Ribosomal protein bL27 poses an awkward chemical problem. The site considered here is rich in glycine and charged residues, with only scattered hydrophobic side chains, so a binder has to assemble its grip from small greasy patches, exposed backbone and flexible polar groups.

Target sequence: MAHKKAGGSSRNGRDSEGRRLGVKKFGGEIVVSGNIILRQRGTKYHPGANVGLGKDHTIFATTPGNVKFHKGFRGRMFVSVVAEA

Starting nanobody: EVQLVESGGGLVQPGGSLRLSCAASGGDLSNNDFGWFRQAPGKEREFVAAIMSSFGRIAYADSVKGRFTISADNSKNTAYLQMNSLKPEDTAVYYCAKYLFFDPDDWGQGTLVTVSS

In silico complex, binder last:
Amino acid sequence: MAHKKAGGSSRNGRDSEGRRLGVKKFGGEIVVSGNIILRQRGTKYHPGANVGLGKDHTIFATTPGNVKFHKGFRGRMFVSVVAEA
Amino acid sequence: EVQLVESGGGLVQPGGSLRLSCAASGGDLSNNDFGWFRQAPGKEREFVAAIMSSFGRIAYADSVKGRFTISADNSKNTAYLQMNSLKPEDTAVYYCAKYLFFDPDDWGQGTLVTVSS
Repeated sequence: MAHKKAGGSSRNGRDSEGRRLGVKKFGGEIVVSGNIILRQRGTKYHPGANVGLGKDHTIFATTPGNVKFHKGFRGRMFVSVVAEA
Repeated sequence: EVQLVESGGGLVQPGGSLRLSCAASGGDLSNNDFGWFRQAPGKEREFVAAIMSSFGRIAYADSVKGRFTISADNSKNTAYLQMNSLKPEDTAVYYCAKYLFFDPDDWGQGTLVTVSS
């Protein structure tokens, strides 16, 4: 049985605000392959360039470079690594 | 719109110290998440340090860790960068940035730091 979200007293938007983003590297910071950038409970941020997404929705670097948080296509939020040229 | 004004740059000998300030004014000053970046001639702008008061976090680039200290006075909307044990390699224009969420968004005009004999 697929489980449903908790019922009853939940409020619009409170579930997303009750989840805290676990940002481990901020925009501009330098990372190497395997560094964790963001831990999250869902995909509030989507993987962009040069990052991977784990089963637990953790975003991690796949190449060395600098972290960038940005909006992508359709206004979705992304995390990328800007690789060394 | 937020305006950022850097000050405190100048000429200093190797081994010396400087303290940079970045005063924020105008716009939405409700968060106090600041960063310092620098750009040497012919190079790309690089991260130096960030103080993310909203999250209780401080980050430094490896090249400055132990020598530079970032701080903020949130009642004055001002960030500081204390730079000790300066090296010629620290010569650059230093830019203050204010973060929007997790990425730098607003930028100052920069203050020049020259480390030279």

All structures and binding effects here are computed, so they are plausible estimates rather than measurements. Numbering runs sequentially along each chain, without an antibody scheme. Residues belong to the binder unless marked as the target's, and each design is compared with the parent sequence, the best one so far.

Initially, Met52, Phe55 and Arg57 of CDR2 gather around target Phe26. In CDR3, Tyr99, Phe102 and Pro104 meet target Gly27, while Asp103 reaches target Lys68 and Phe69.

## Design 1

After Met52Val + Arg57Tyr + Asp103Val, does the nanobody bind more or less avidly?

Prediction: Much less avidly, it seems. No reliable binding pose emerges. In the parent, Arg57 hydrogen-bonds to the backbone of target Val23 and Lys24, and Asp103 forms a salt bridge with target Lys68 and a hydrogen bond to the target Phe69 backbone. Valine can do neither, and tyrosine is a poor mimic of arginine, though the blame cannot be apportioned.

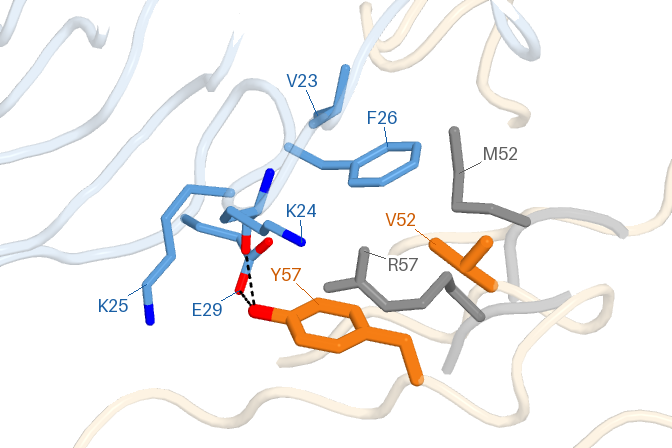
Arg57Tyr and Met52Val near target Val23, Lys24 and Phe26, with old side chains gray, new ones orange and target residues blue. The close-ups each come from a single predicted structure, whose polar contacts are dashed; some don't hold up in repeat predictions, and the text doesn't count them.

## Design 2

If the parent acquires Ala59Tyr + Phe102Tyr + Asp103Ser, which way does binding move?

Prediction: Sharply downward, most likely. The complex becomes uncertain. Phe102 normally lies among target Leu21, Val23, Phe26, Tyr45 and Phe69, where an added hydroxyl may be unwelcome. Serine may be too short to replace Asp103, and Tyr59 adds bulk to CDR2 near target Glu29.

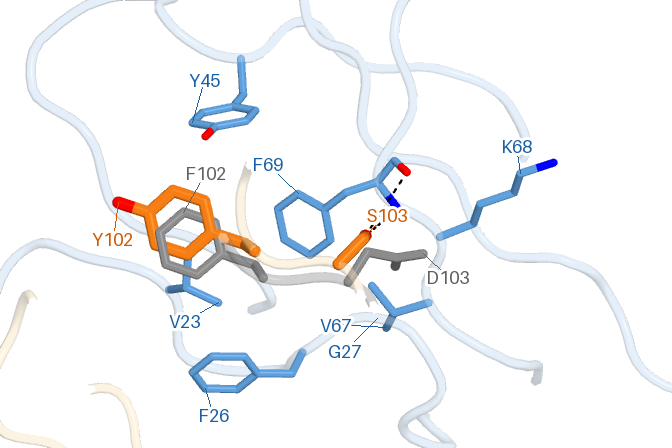
Phe102Tyr and Asp103Ser with target Val23, Phe26, Tyr45, Lys68 and Phe69.

## Design 3

Suppose Tyr99Ser + Asp103His is introduced. What happens to binding?

Prediction: It probably weakens greatly. The nanobody finds no convincing placement. Tyr99 rests against target Gly27 and hydrogen-bonds to its backbone, a reach serine is unlikely to match. Histidine also removes the negative charge facing target Lys68.

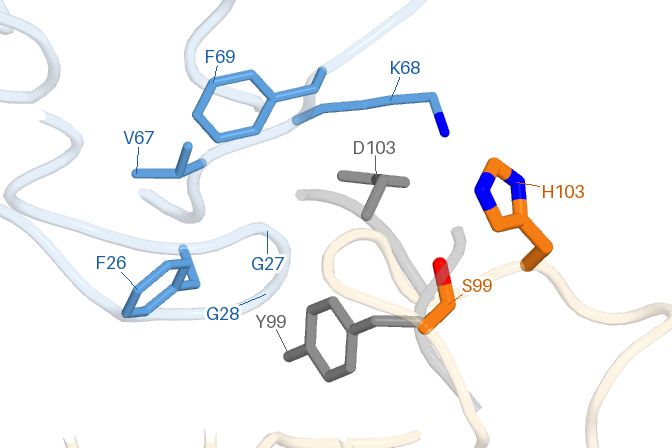
Asp103His and Tyr99Ser, overlaid on the parent's pose, near target Gly27, Lys68 and Phe69.

## Design 4

Is Ser54Thr + Phe102Trp + Asp103Gln worth keeping for binding?

Prediction: Yes, binding improves, and this becomes the parent sequence. Trp102 retains the backbone hydrogen bond to target Gly27 and contact with target Val23, Phe26 and Phe69, while leaving target Leu21 and Tyr45. Gln103 gives up the salt bridge but still hydrogen-bonds to the target Phe69 backbone, so a charge here appears dispensable.

Ala50 now touches target Phe26, and position 54 has no lasting contact before or after. The broader indole may fit the hydrophobic patch better, but no edit is tested alone.

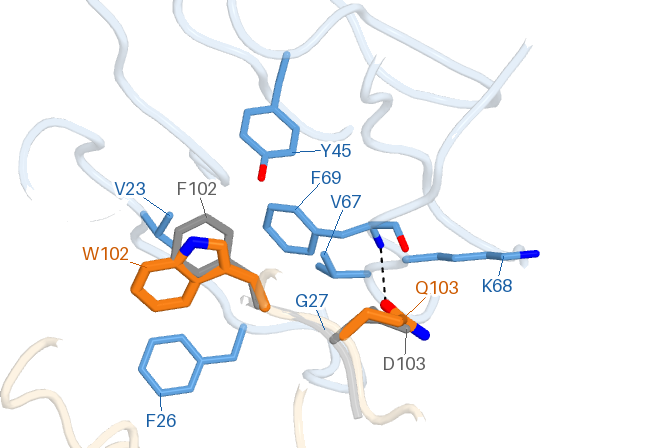
Phe102Trp and Asp103Gln with target Val23, Phe26, Gly27, Lys68 and Phe69.

## Design 5

Does binding go down after Phe55Ile + Tyr99His?

Prediction: Yes, steeply. No dependable pose remains. Phe55 has no persistent contact in this parent, which puts more suspicion on position 99. Histidine is aromatic and polar, but perhaps too short to reach the target Gly27 backbone.

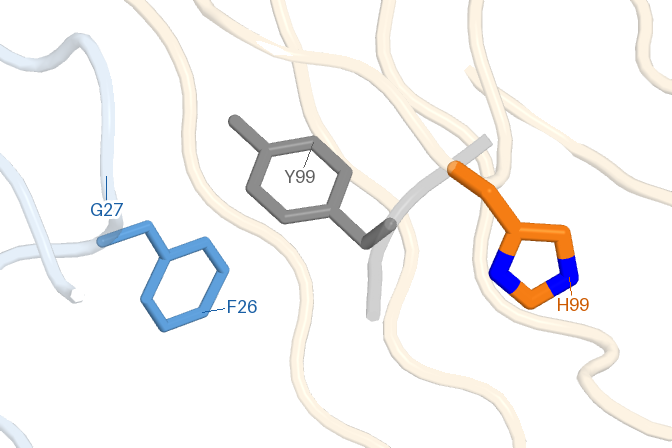
Tyr99His, overlaid on the parent's pose, beside target Phe26 and Gly27.

## Design 6

With Tyr99Leu + Gln103Trp, is binding more or less avid?

Prediction: Far less avid, apparently. The model cannot settle on a complex. Leucine has no polar group to offer target Gly27, and tryptophan puts a bulky ring where a slim amide meets the target Phe69 backbone.

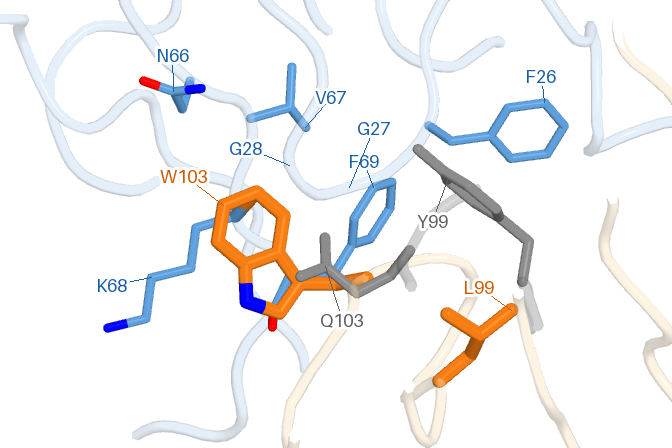
Gln103Trp and Tyr99Leu near target Gly27, Lys68 and Phe69.

## Design 7

Where does binding head if the parent gains Phe55Val + Ile58Pro + Tyr99Phe?

Prediction: A long way down, most likely. The docking is again unreliable. Phe99 keeps the ring but lacks the hydroxyl, consistent with a need for the hydrogen bond to target Gly27. However, proline could distort CDR2 at position 58, which only grazes target Phe26, and the effect of Val55 is not separable.

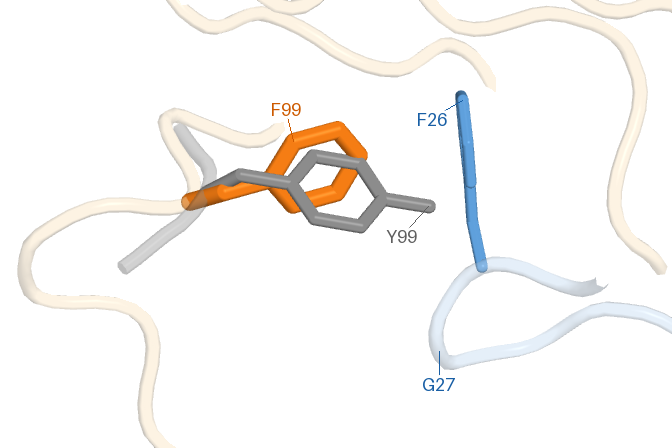
Tyr99Phe, overlaid on the parent's pose, beside target Phe26 and Gly27.

## Design 8

Suppose the nanobody receives Met52Leu + Phe55Tyr. How does binding respond?

Prediction: It likely improves, and both edits join the parent sequence. Leu52 takes over methionine's contact with target Phe26. Where Phe55 had no stable partner, Tyr55 lies against target Asp15, Gly18 and Arg19 and hydrogen-bonds to Asp15.

Thr54 also gains a backbone hydrogen bond with target Arg19, and Phe101 meets target Asp15. A ring with a polar tip plausibly suits this charged stretch, although Leu52 may share the credit.

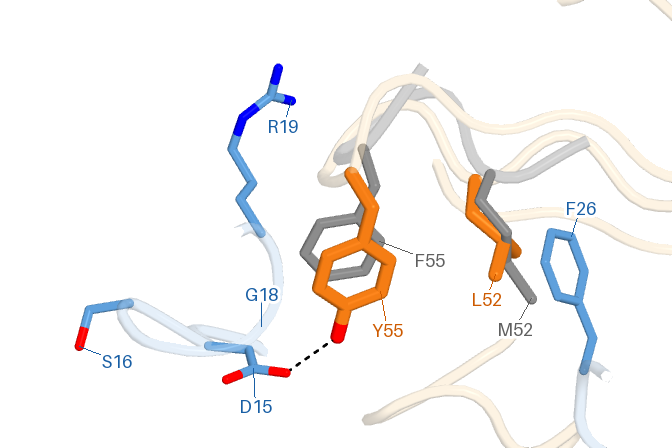
Phe55Tyr and Met52Leu with target Asp15, Gly18, Arg19 and Phe26.

## Design 9

Would adopting Leu29Ser + Asp105Ala pay off?

Prediction: Not especially; binding barely changes, so the parent stays. Position 29 in CDR1 is out of contact either way, and Ala105 loses only a glancing touch with target Arg11. Tyr55 and Phe101 both let go of target Asp15, suggesting that those particular contacts are not essential.

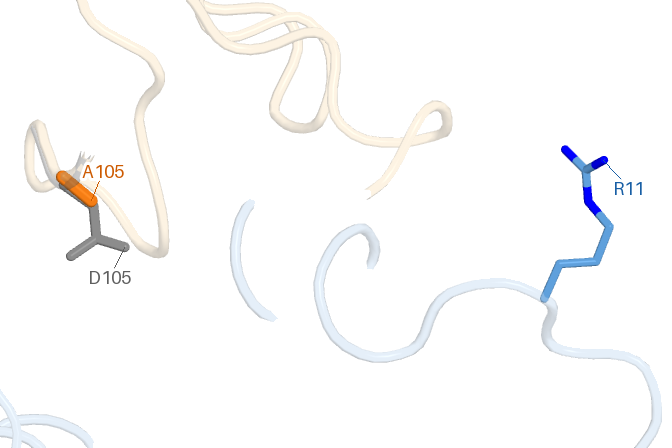
Asp105Ala beside target Arg11.

## Design 10

Does Ala59Leu + Phe101His lower binding?

Prediction: Yes, considerably. Phe101 covers target Ser9, Ser10, Arg14 and Asp15, whereas the smaller, more polar His101 holds no steady contact. Leu59 keeps target Phe26 and adds target Glu29, but Thr54 and Tyr55 lose their hydrogen bonds. The phenyl ring may help hold this target loop beside CDR2, or the larger leucine may disturb the fit.

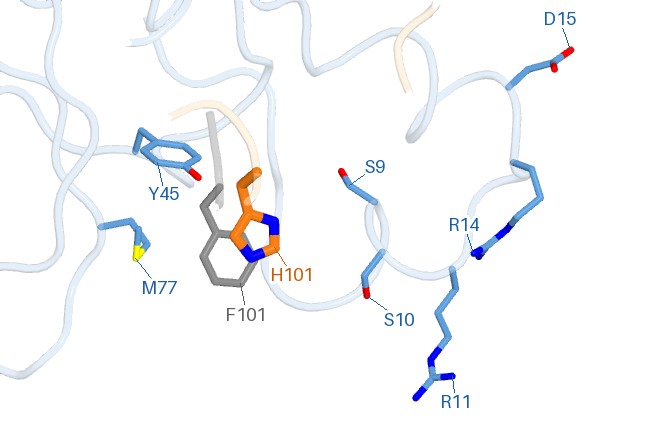
Phe101His near target Ser9, Ser10, Arg14 and Asp15.

## Design 11

After Ala59Asp + Gln103Tyr, does the grip tighten or loosen?

Prediction: It seems to loosen greatly. No trustworthy pose is found. Ala59 now touches target Phe26, so aspartate would put a charge by that ring and near acidic target Glu29. Tyrosine may also be too large to reproduce the Gln103 hydrogen bond.

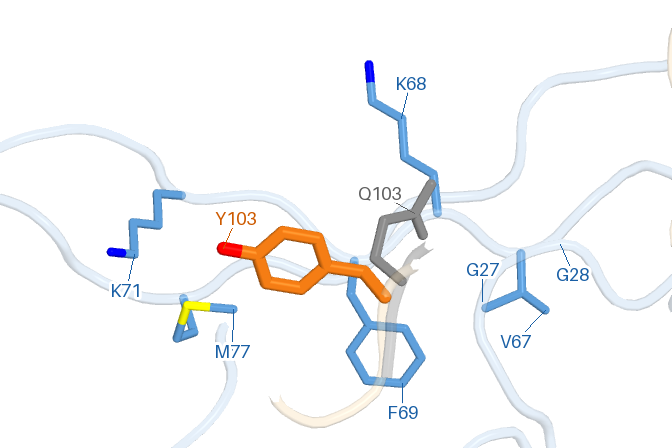
Gln103Tyr near target Lys68, Phe69 and Met77.

## Design 12

If the parent takes on Ser30Phe + Arg57Tyr + Leu100Asn, which way does binding go?

Prediction: Strongly downward, most likely. The binding mode is unresolved. Ser30 has no regular partner, and Leu100 only brushes target Arg11 and Gly13. Arg57, which bonds to the target Val23 backbone and leans on target Phe26, is the likeliest loss, though the others could affect loop shape.

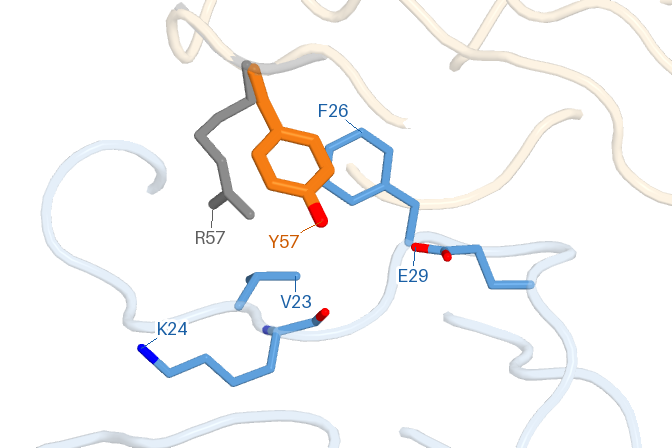
Arg57Tyr, overlaid on the parent's pose, near target Val23, Lys24 and Phe26.

## Design 13

Suppose Leu29Ser + Phe34Tyr + Asp105Ala is introduced. What becomes of binding?

Prediction: Probably little change at all, and the parent is retained. This is design 9 plus a hydroxyl at CDR1 position 34, which stays clear of the target. The Tyr55 hydrogen bond and Phe101 contact with target Asp15 disappear, while Thr54 touches that residue and Tyr55 meets target Arg14. This edge of the interface seems able to rearrange cheaply.

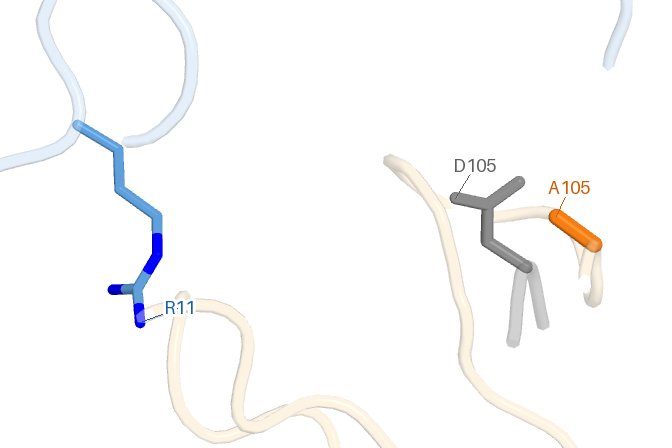
Asp105Ala next to target Arg11.

## Design 14

Is Tyr55Arg + Gln103Asn + Asp105Glu worth adopting?

Prediction: No, binding declines. Arg55 finds no lasting partner, even though target Asp15 offers an opposite charge. The shorter Asn103 preserves the hydrogen bond to target Phe69 but loses target Lys68, and Glu105 makes no stable contact. The nanobody shifts: Trp102 gains a hydrogen bond to target Tyr45, while Thr54 and Phe101 release target Arg19 and Asp15, respectively.

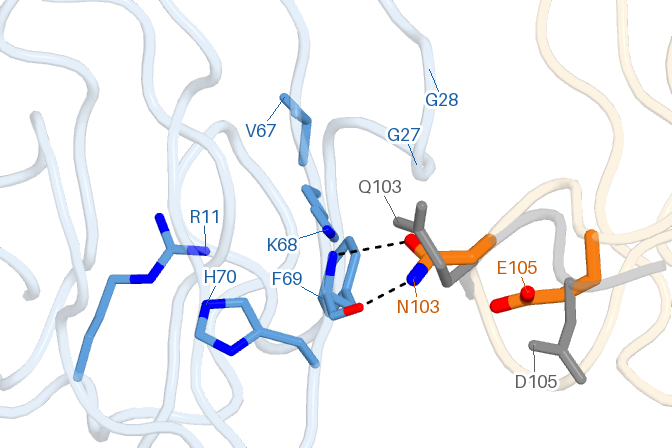
Gln103Asn and Asp105Glu with target Arg11, Lys68 and Phe69.

## Design 15

Does binding fall after Tyr55Ile + Phe101Glu?

Prediction: Yes, it falls. Ile55 contacts target Phe26 in place of the stretch around Asp15, and Glu101 abandons the target loop, only skimming target Phe69 and Met77. In the altered pose, Trp102 trades target Phe26 for Tyr45. The two original rings may serve this polar region by giving it broad surfaces to lie against.

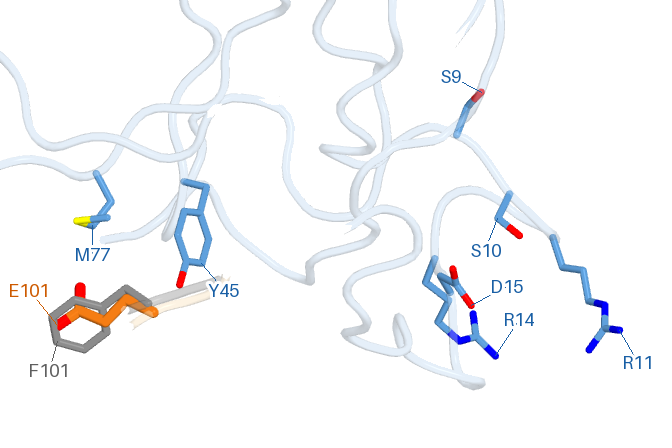
Phe101Glu with target Ser9, Ser10, Arg14, Asp15 and Met77.

## Design 16

With Arg57Ile + Trp102Tyr + Asp105Tyr, does the nanobody bind more or less avidly?

Prediction: Much less avidly, it appears. Ile57 still touches target Phe26 but cannot hydrogen-bond to the target Val23 backbone. Tyr102 keeps the bond to target Gly27 and most hydrophobic neighbours, exchanging target Gly18 for Tyr45, while Tyr105 stays unengaged. The pose moves, and Thr54 and Tyr55 lose their hydrogen bonds, perhaps because Arg57 no longer anchors CDR2.

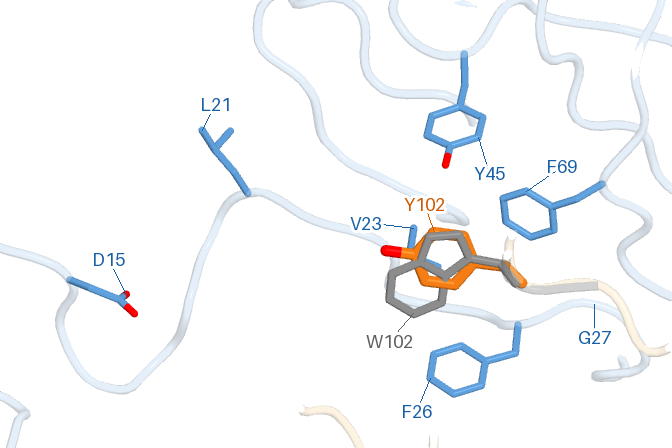
Trp102Tyr among target Val23, Phe26, Gly27, Tyr45 and Phe69.

## Design 17

If the parent acquires Ser30Glu + Gln103Tyr, where does binding move?

Prediction: Far downward, most likely. Position 30 remains out of contact, so position 103 is the stronger suspect. Tyr103 lies against target Phe69 and Met77 but forfeits the backbone hydrogen bond and contact with target Lys68. The binder repositions, bringing Trp102 to target Leu21 and breaking the hydrogen bonds of Thr54 and Tyr55.

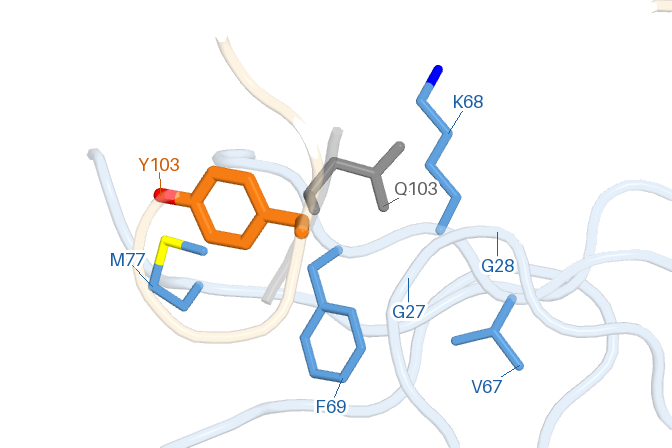
Gln103Tyr with target Lys68, Phe69 and Met77.

## What this target wants

The best overall is design 8, carrying Met52Leu + Ser54Thr + Phe55Tyr + Phe102Trp + Asp103Gln. It is predicted to bind far better than the starting nanobody, with a confidently modelled interface.

Final sequence: EVQLVESGGGLVQPGGSLRLSCAASGGDLSNNDFGWFRQAPGKEREFVAAILSTYGRIAYADSVKGRFTISADNSKNTAYLQMNSLKPEDTAVYYCAKYLFWQPDDWGQGTLVTVSS

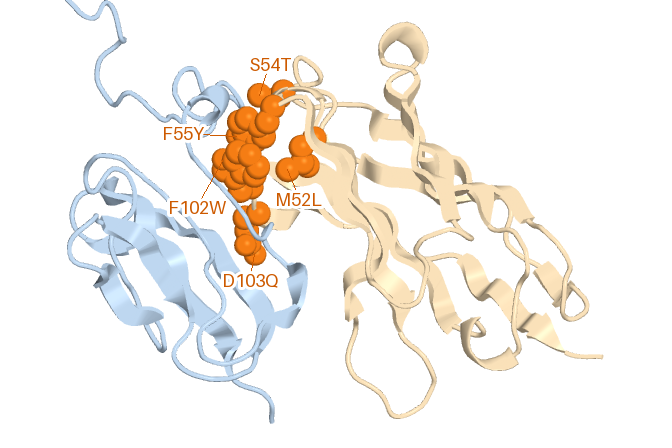
The final complex, with the target pale blue, the binder pale orange and side chains that differ from the start as orange spheres.

The predictions favor a hydrophobic core around target Phe26, built from Ala50, Leu52, Ala59 and a large aromatic at 102, tryptophan in the best design. Framework Phe37 and Phe47 cover target Gly28, and Pro104 rests on target Gly27.

Around that core, they favor side chains that reach exposed target backbone: Tyr99 to Gly27, Arg57 to Val23, and a slim polar residue such as Gln103 to Phe69. The rings of Tyr55 and Phe101 suit the target's polar stretch from Ser9 to Arg19, although their exact contacts can vary. Positions 29, 34 and 105 tolerate the changes in designs 9 and 13 without predicted gain.

Since edits always come in groups, the cautions are inferences. The predictions argue against replacing Tyr99 or Arg57, putting rings or valine or serine at 103, enlarging or charging Ala59, and exchanging the rings at 55 and 101 for charged or smaller side chains.